# Shaping a minibinder for a transposase helix-turn-helix protein

The target is the Transposase Helix-turn-helix domain-containing protein from Methylocaldum marinum.

Target sequence: MIYDKFSKITDDRIVASLIGMPKAKFTALVKVFESAAQAIDRERVEKGEIKHVKQGGPKGYLDSYEKKLFFVLYYLKTYPTFDVLGFHFGFSGGHAHAHIDRLLPVLVRALTSLNVMPERTLTTPEEFSQLIDQYTAFLWP

Starting binder sequence: MERDAWYDAVLDYVAREYPGVPEPTLEYLRKFMERRLPDVPYRPEDIDAYGDALIALLRAFRS

Structure prediction before any mutation:
């Protein structure tokens, strides 16, 4: 499993080359990422889109939030084809695509909740550029 | 402009100005804009500037 190799890496230069941030930032982001996923699931229950928040955690090869976050950050950093991504993580290219579609919105929610910039209406290019600058500063100081 | 058409134009700019961006990444950027830009005036003259900001985000992830 590619994550098992990643989890043992202590050199932040190598960590950043794989996911775009040092390991301490990744570890902190995992907790926020998990909270974002749970918040999204609760909102879907409140809207009636699903009957209840899923129990027992995720199944399959991405069975922890660490693996889920590594998966989406690795995709964003290296842009592999979905067949290559699936090869690395032990599932089909079609499953890799589906996981990206599901997990990218969770990452956006997580980054927003870190208070990099207060959630509010952005109405000018300058405001939007400032938001982007704050996200990029968080990812790689 | 219409919001969805404006988003399409921003994403077309990104695809032109940063070739090789995969389709799922463009879908990520659309969802990002939907979350952060719900009440933008969607003016045609702002497309390039918003596109440039999104390209900067993509480059930060890849650097």
């Amino acid at each position: 499993m590619i994550y098992d190799k990643f989890s043992k890496i202590t050199d932040d230069r190598i960590v950043a080359s794989l996911i775009g941030m040092p390991k301490a930032k990744f570890t902190a982001l995992v907790k926020v990422f998990e909270s974002a996923a749970q918040a999204i699931d609760r909102e879907r229950v409140e809207k009636g889109e699903i009957k209840h928040v899923k129990q027992g955690g995720p199944k399959g090869y991405l069975d922890s939030y660490e693996k889920k976050l590594f998966f989406v950050l690795y995709y964003l950093k290296t842009y592999p084809t979905f067949d290559v991504l699936g090869f690395h993580f032990g599932f089909s290219g079609g499953h890799a695509h589906a996981h990206i579609d599901r997990l990218l919105p969770v990452l956006v929610r997580a980054l927003t909740s870190l208070n990099v910039m207060p959630e509010r209406t952005l109405t000018t290019p300058e405001e939007f550029s400032q938001l982007i600058d704050q996200y990029t500063a968080f990812l790689w100081p | 402009m219409e919001r969805d058409a404006w988003y399409d134009a921003v994403l077309d700019y990104v695809a032109r100005e940063y070739p090789g961006v995969p389709e799922p990444t463009l879908e990520y950027l659309r969802k990002f804009m939907e979350r952060r830009l719900p009440d933008v005036p969607y003016r045609p003259e702002d497309i390039d500037a918003y596109g440039d900001a999104l390209i900067a985000l993509l480059r930060a992830f890849r650097s």

Every structure and binding outcome here comes from computation, not measurement.

## Helices 2 and 3

The first candidate makes three swaps in binder helix 3: D46→A, L54→V and R62→P. D46 rests against target P125 and L54 against F128, while R62 touches target Y79 and hydrogen-bonds through its backbone to K77.

It scores below the starting design, which remains the reference, the best design so far. No reliable pose emerges. Proline may distort the helix end, but the swaps cannot be judged separately.

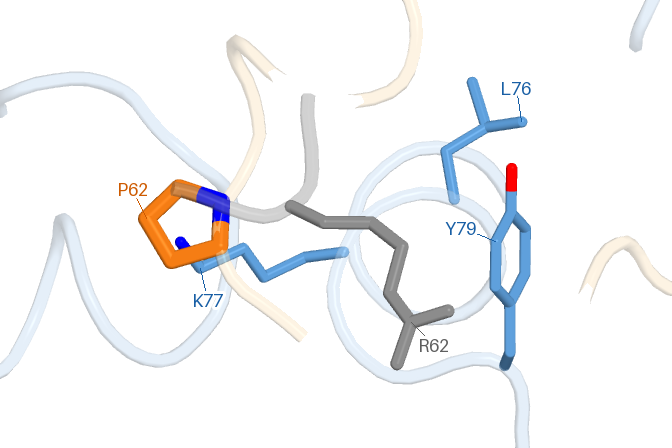
R62→P overlaid on the starting pose near target L76, K77 and Y79, with the old side chain gray, the new one orange and target residues blue. Here and below, any dashes link polar atoms that lie close in one sampled model; the description keeps to bonds found in a majority of the models.

Next comes Y28→F in helix 2, where the tyrosine lies against target L104 and V108.

The swap is expected to enhance affinity greatly, and this candidate becomes the reference. F28 keeps both contacts and adds target L107 and L111. These aliphatic side chains offer a hydroxyl no partner, so removing it probably lets the ring settle in without the cost of burying a polar group.

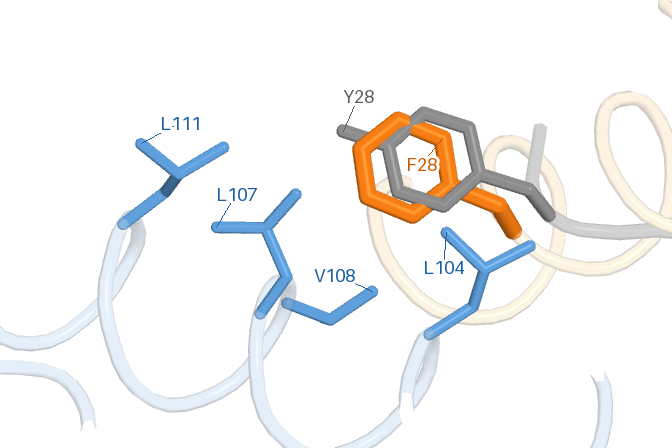
Y28→F among target L104, L107, V108 and L111.

With F28 in place, a candidate combines K31→V in helix 2 with L54→P and A56→M in helix 3. K31 touches target P105 and V108, L54 meets F128, and A56 only grazes I132 and T136.

It scores far below the reference. The binder docks differently: V31 has no consistent contact, P54 meets target I132, and M56 reaches target I19, G20, L76 and K77. Proline within a helix breaks backbone hydrogen bonding, making it a plausible but unproven cause.

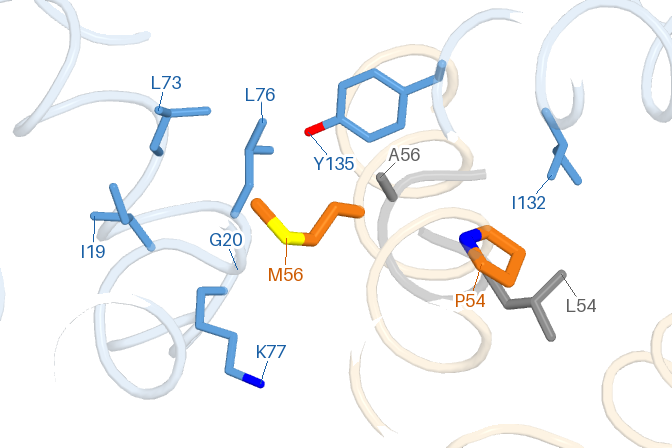
A56→M and L54→P near target I19, L76, K77 and I132, with the old binder overlaid on the new pose.

## The helix ends near target Y75 and Y79

The next swaps are P24→Y, Y50→F and R62→F. P24, early in helix 2, touches target F82 and I100. In helix 3, Y50 lies on target T124, P125 and F128, while R62 hydrogen-bonds with target K77 and touches Y79.

Together they are expected to reduce affinity sharply. The binder cannot be placed with confidence, so no contacts reveal which new aromatic ring is at fault.

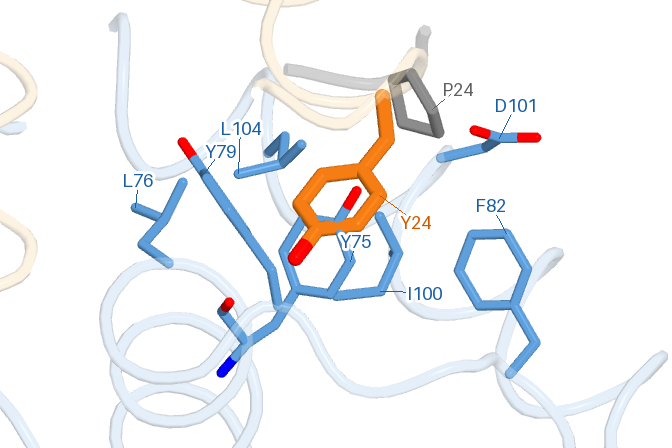
P24→Y overlaid on the reference pose near target Y75, F82 and I100.

Another candidate joins D39→N, in the loop between the helices, with R62→V and S63→Q at the C terminus. D39 brushes target L122, R62 engages K77 and Y79, and S63 lightly touches G20, K77 and W140.

This set also scores far below the reference. V62 still meets target Y79 but loses the hydrogen bonds to K77, although the Q63 backbone forms one. N39 only skims target T123. A poorer hold on target K77 may contribute.

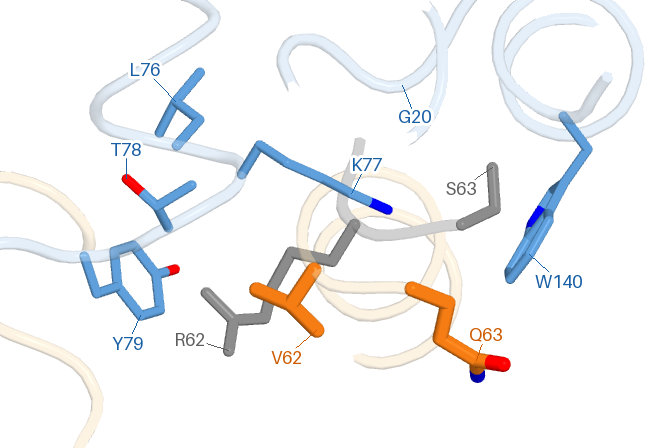
R62→V and S63→Q beside target K77, Y79 and W140.

P24→G, on its own, removes the proline ring that sits against target F82 and I100.

The candidate scores far below the reference. G24 gains a backbone hydrogen bond to target Y75, but binder K31 and F32 lose contact with V108 and T112, respectively. Binder R35 also presses against target R109. The lost packing and the meeting of two positive charges may outweigh the new bond.

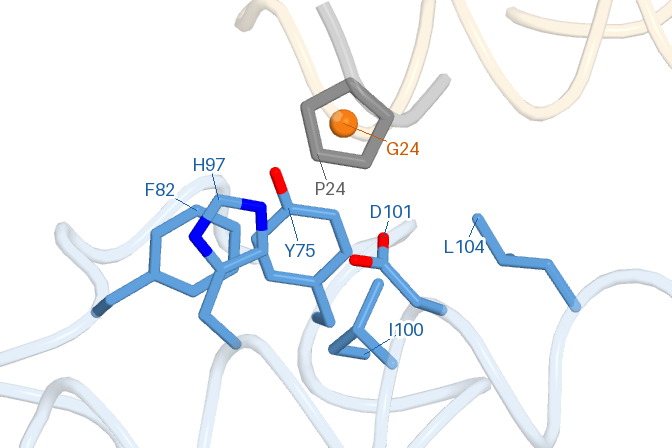
P24→G near target Y75, F82 and I100.

## Along the face of helix 2

F32→L replaces a ring that reaches target T112, F128, I132 and Y135.

The candidate scores about level with the reference, and F32 stays. L32 leans on target V108 instead, while binder P24, T25 and S63 pick up contacts. Those gains may offset the shorter reach of leucine.

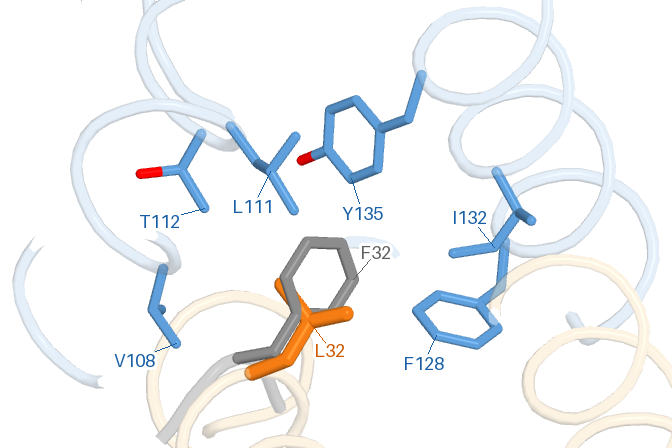
F32→L among target V108, T112, F128, I132 and Y135.

T25→M puts a long, flexible side chain where threonine touches target Y79.

It is expected to reduce affinity substantially. M25 keeps that contact and adds target L76, while binder K31 loses V108 and binder F61 trades L139 for W140. These small shifts do not explain so large a drop.

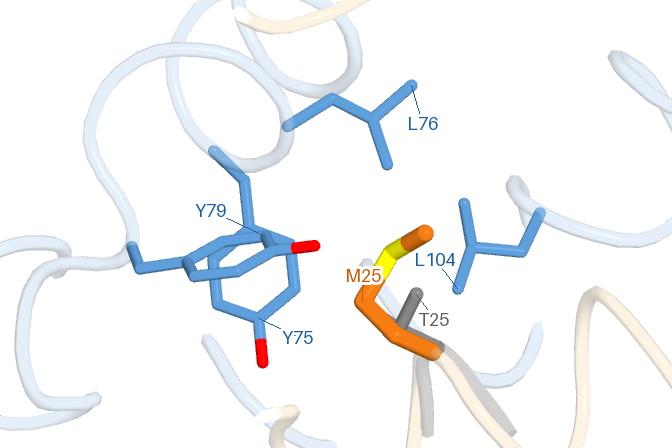
T25→M beside target Y75, L76 and Y79.

The following candidate carries T25→V, R36→N and, in helix 3, F61→I. T25 touches target Y79. R36 lies against target T112 and L131, hydrogen-bonding to the T112 backbone and Y135. F61 sits among target L73, L76, L107, L111 and L139.

Predicted affinity is essentially unchanged, and the reference stands. V25 adds target Y75 and L76, N36 bonds to T112 but no longer to Y135, and I61 meets L76 and W140. Gains and losses may cancel.

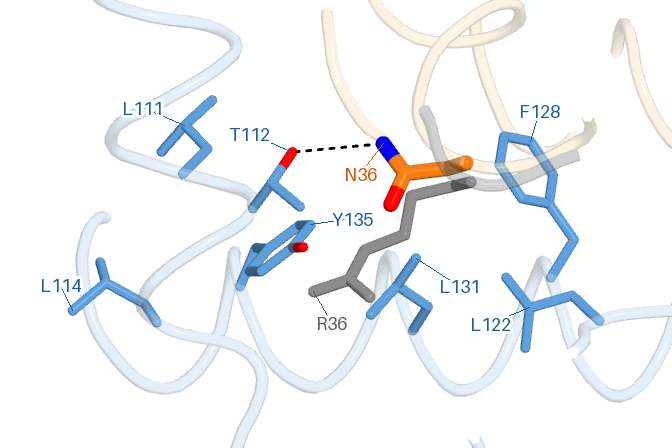
R36→N near target T112, L131 and Y135.

## Helix 3 and its neighbors

Y50→F alone removes the hydroxyl from a ring lying on target T124, P125 and F128.

It scores below the reference. F50 keeps all those neighbors, but binder R36 loses its hydrogen bonds to target T112 and Y135. The hydroxyl may help position the binder, though the contacts at position 50 do not show how.

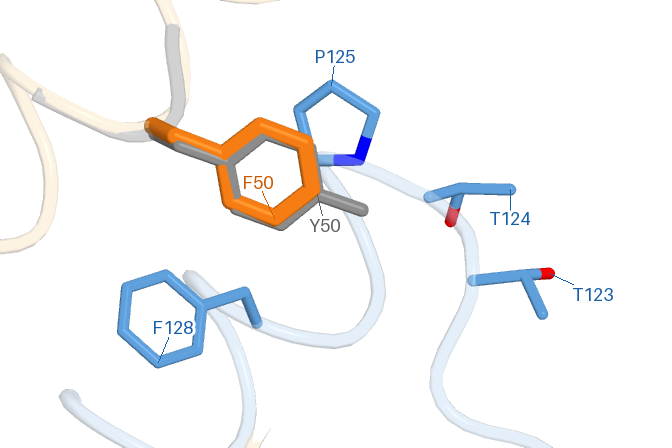
Y50→F against target T124, P125 and F128.

Next, P24→G and R35→A accompany F61→I. P24 touches target F82 and I100, and F61 occupies the leucine cluster around target L76. R35, in helix 2, contacts target V108 and hydrogen-bonds to T112, but sits near the like-charged R109.

The combination scores above the reference, and all three swaps carry forward. G24 bonds through its backbone to target Y75, A35 hardly reaches the target, and I61 meets L76 and W140. Binder Y18, T25 and E27 gain contacts with target Y79, L76 and L104, respectively.

Context matters, since P24→G alone scores far lower and brings R35 against target R109. Alanine may relieve that repulsion, but no candidate separates its contribution from that of I61.

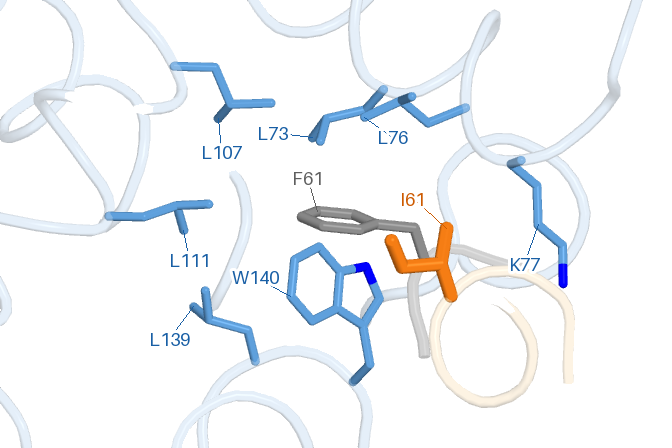
F61→I among target L73, L76, L139 and W140.

On this new reference, I61→V shortens the side chain touching target L76 and W140.

The swap is expected to reduce affinity. V61 has the same partners, but with one carbon fewer it probably fills the space between them less snugly.

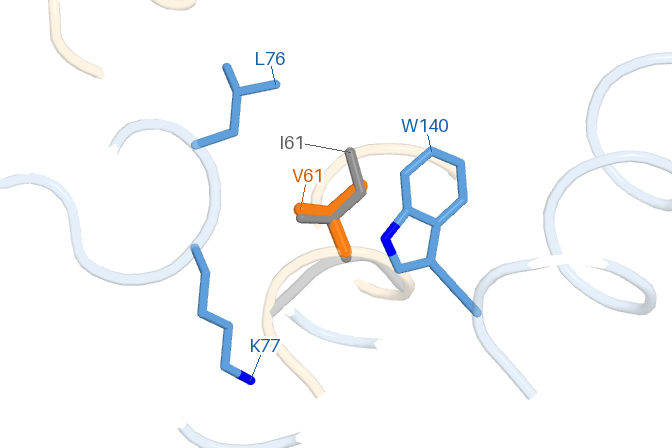
I61→V beside target L76, K77 and W140.

G24→D, F32→Y and L37→D come together. The G24 backbone bonds to target Y75, and F32 nestles among target L111, F128, I132 and Y135. L37, in the loop after helix 2, also touches F128.

The candidate scores far below the reference and yields no trustworthy pose. Placing a hydroxyl and a charge against hydrophobic surface is likely costly, although each swap's share is unknown.

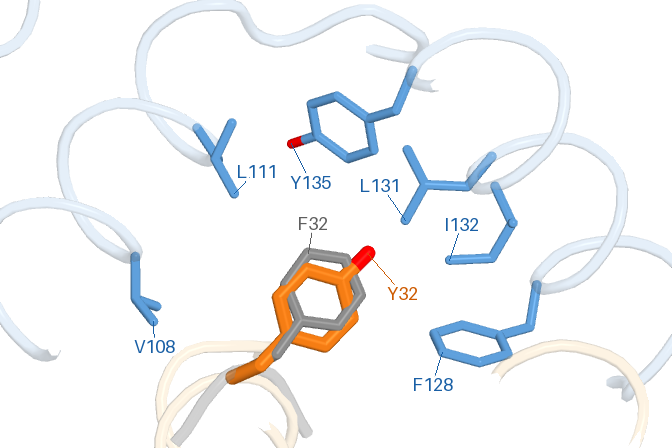
F32→Y overlaid on the reference pose among target L111, F128, I132 and Y135.

Another set comprises Y50→F, A60→Y and S63→D. Y50 now hydrogen-bonds to the target T124 backbone while touching P125 and F128. A60, late in helix 3, faces target T136, and the S63 backbone bonds to target K77.

These swaps are expected to reduce affinity greatly. The pose is too uncertain to interpret, though crowding by a bulky tyrosine at position 60 is one possibility.

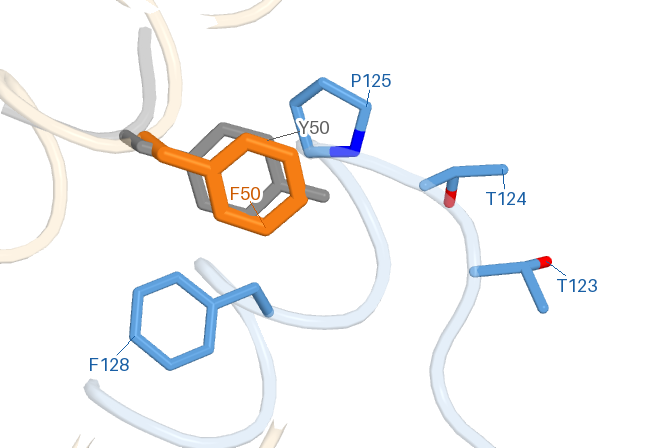
Y50→F near target T123, T124, P125 and F128.

Y50→F then appears alone, removing the hydroxyl from the residue bonded to the target T124 backbone.

It scores below the reference. F50 lies against target T124, P125 and F128, but the hydrogen bond is gone. Phenylalanine also falls short on the previous reference, where that bond is not seen, so the hydroxyl may more generally suit the polar backbone of this target loop.

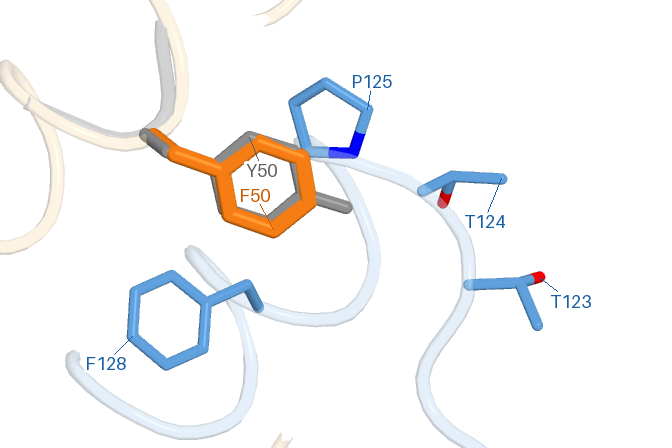
Y50→F beside target T123, T124, P125 and F128.

## The rim of the interface

E23→H changes an early helix 2 residue that only brushes target Y75.

The candidate scores about the same as the reference and is not kept. H23 grazes target Y75 and H97, probably too lightly for its chemistry to matter much.

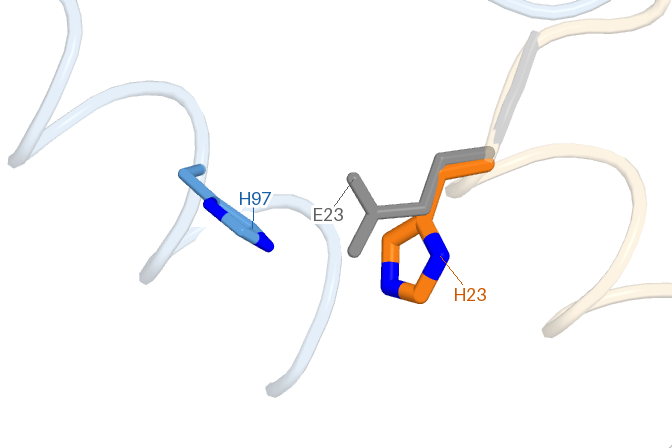
E23→H near target H97.

A60→S adds a hydroxyl to the small side chain facing target T136.

Expected affinity hardly moves, and alanine stays. S60 keeps the contact, and the binder's I61 backbone gains a hydrogen bond to target K77. Serine is apparently small enough to fit the same space.

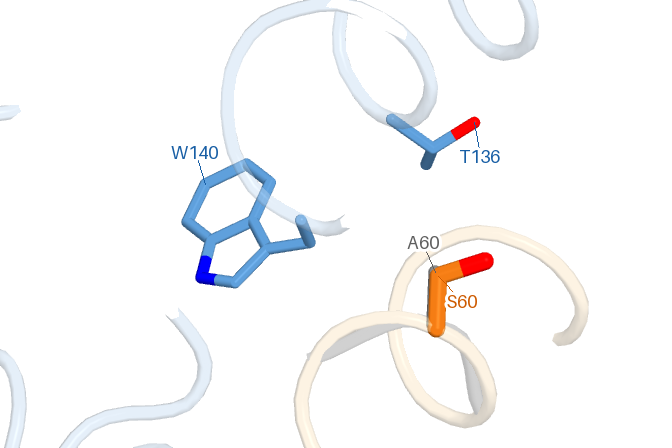
A60→S beside target T136 and W140.

K31→L replaces a helix 2 lysine that lies along target L104 and P105.

The swap is expected to enhance affinity and is carried forward. L31 retains both partners and adds target V108, while the I61 backbone bonds to target K77. Leucine likely covers this nonpolar patch better than a flexible, charged lysine. The earlier valine here comes with two other swaps and a different pose, so it offers no clean comparison.

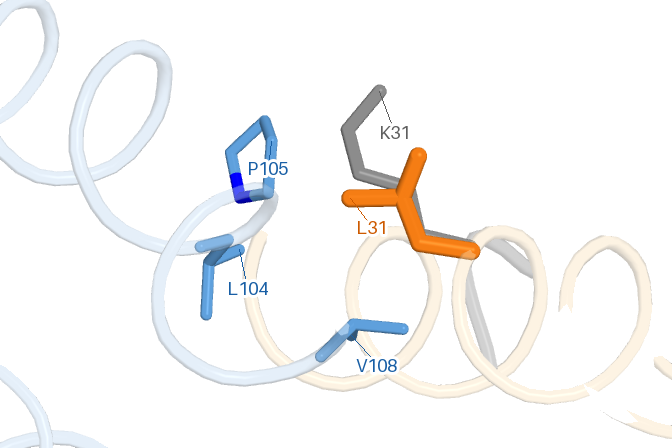
K31→L against target L104, P105 and V108.

## The interface as a whole

This last candidate is the best overall and scores far above the start, with a confidently predicted interface. It carries P24→G, Y28→F, K31→L, R35→A and F61→I.

Final binder sequence: MERDAWYDAVLDYVAREYPGVPEGTLEFLRLFMEARLPDVPYRPEDIDAYGDALIALLRAIRS

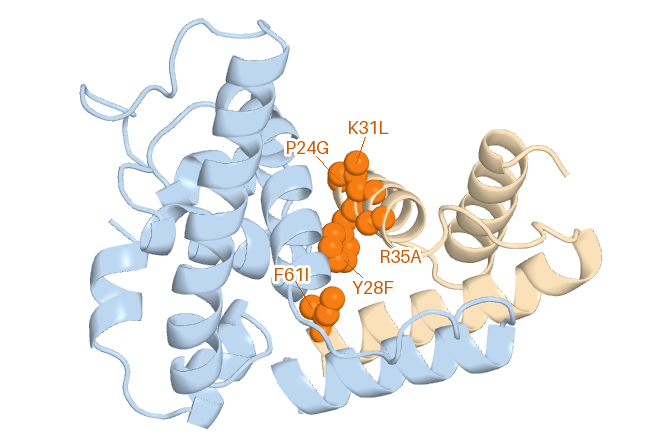
The final complex, with the target pale blue, the binder pale orange and side chains that differ from the start as orange spheres.

The predictions favor a hydrophobic face on helix 2 against target L104, L107, V108 and L111. Phenylalanine at binder position 28 and leucine at 31 have the clearest support. Binder F32 extends this face to target F128, I132 and Y135, though leucine serves about as well.

On helix 3, they favor tyrosine over phenylalanine at 50, beside the target T124 loop, and isoleucine over valine at 61, against target L76 and W140. Alanine or serine fits at 60. The best design also keeps L37 and L54 on target F128, and its C-terminal backbone bonded to target K77. Glycine at binder position 24 is favored only in the company of A35 and I61.

The predictions argue against methionine at binder position 25. More tentatively, since the evidence comes from combined swaps, they suggest avoiding proline in helix 3, replacement of R62, bulk at 60, polar groups at 32 and 37, and positive charge facing target R109.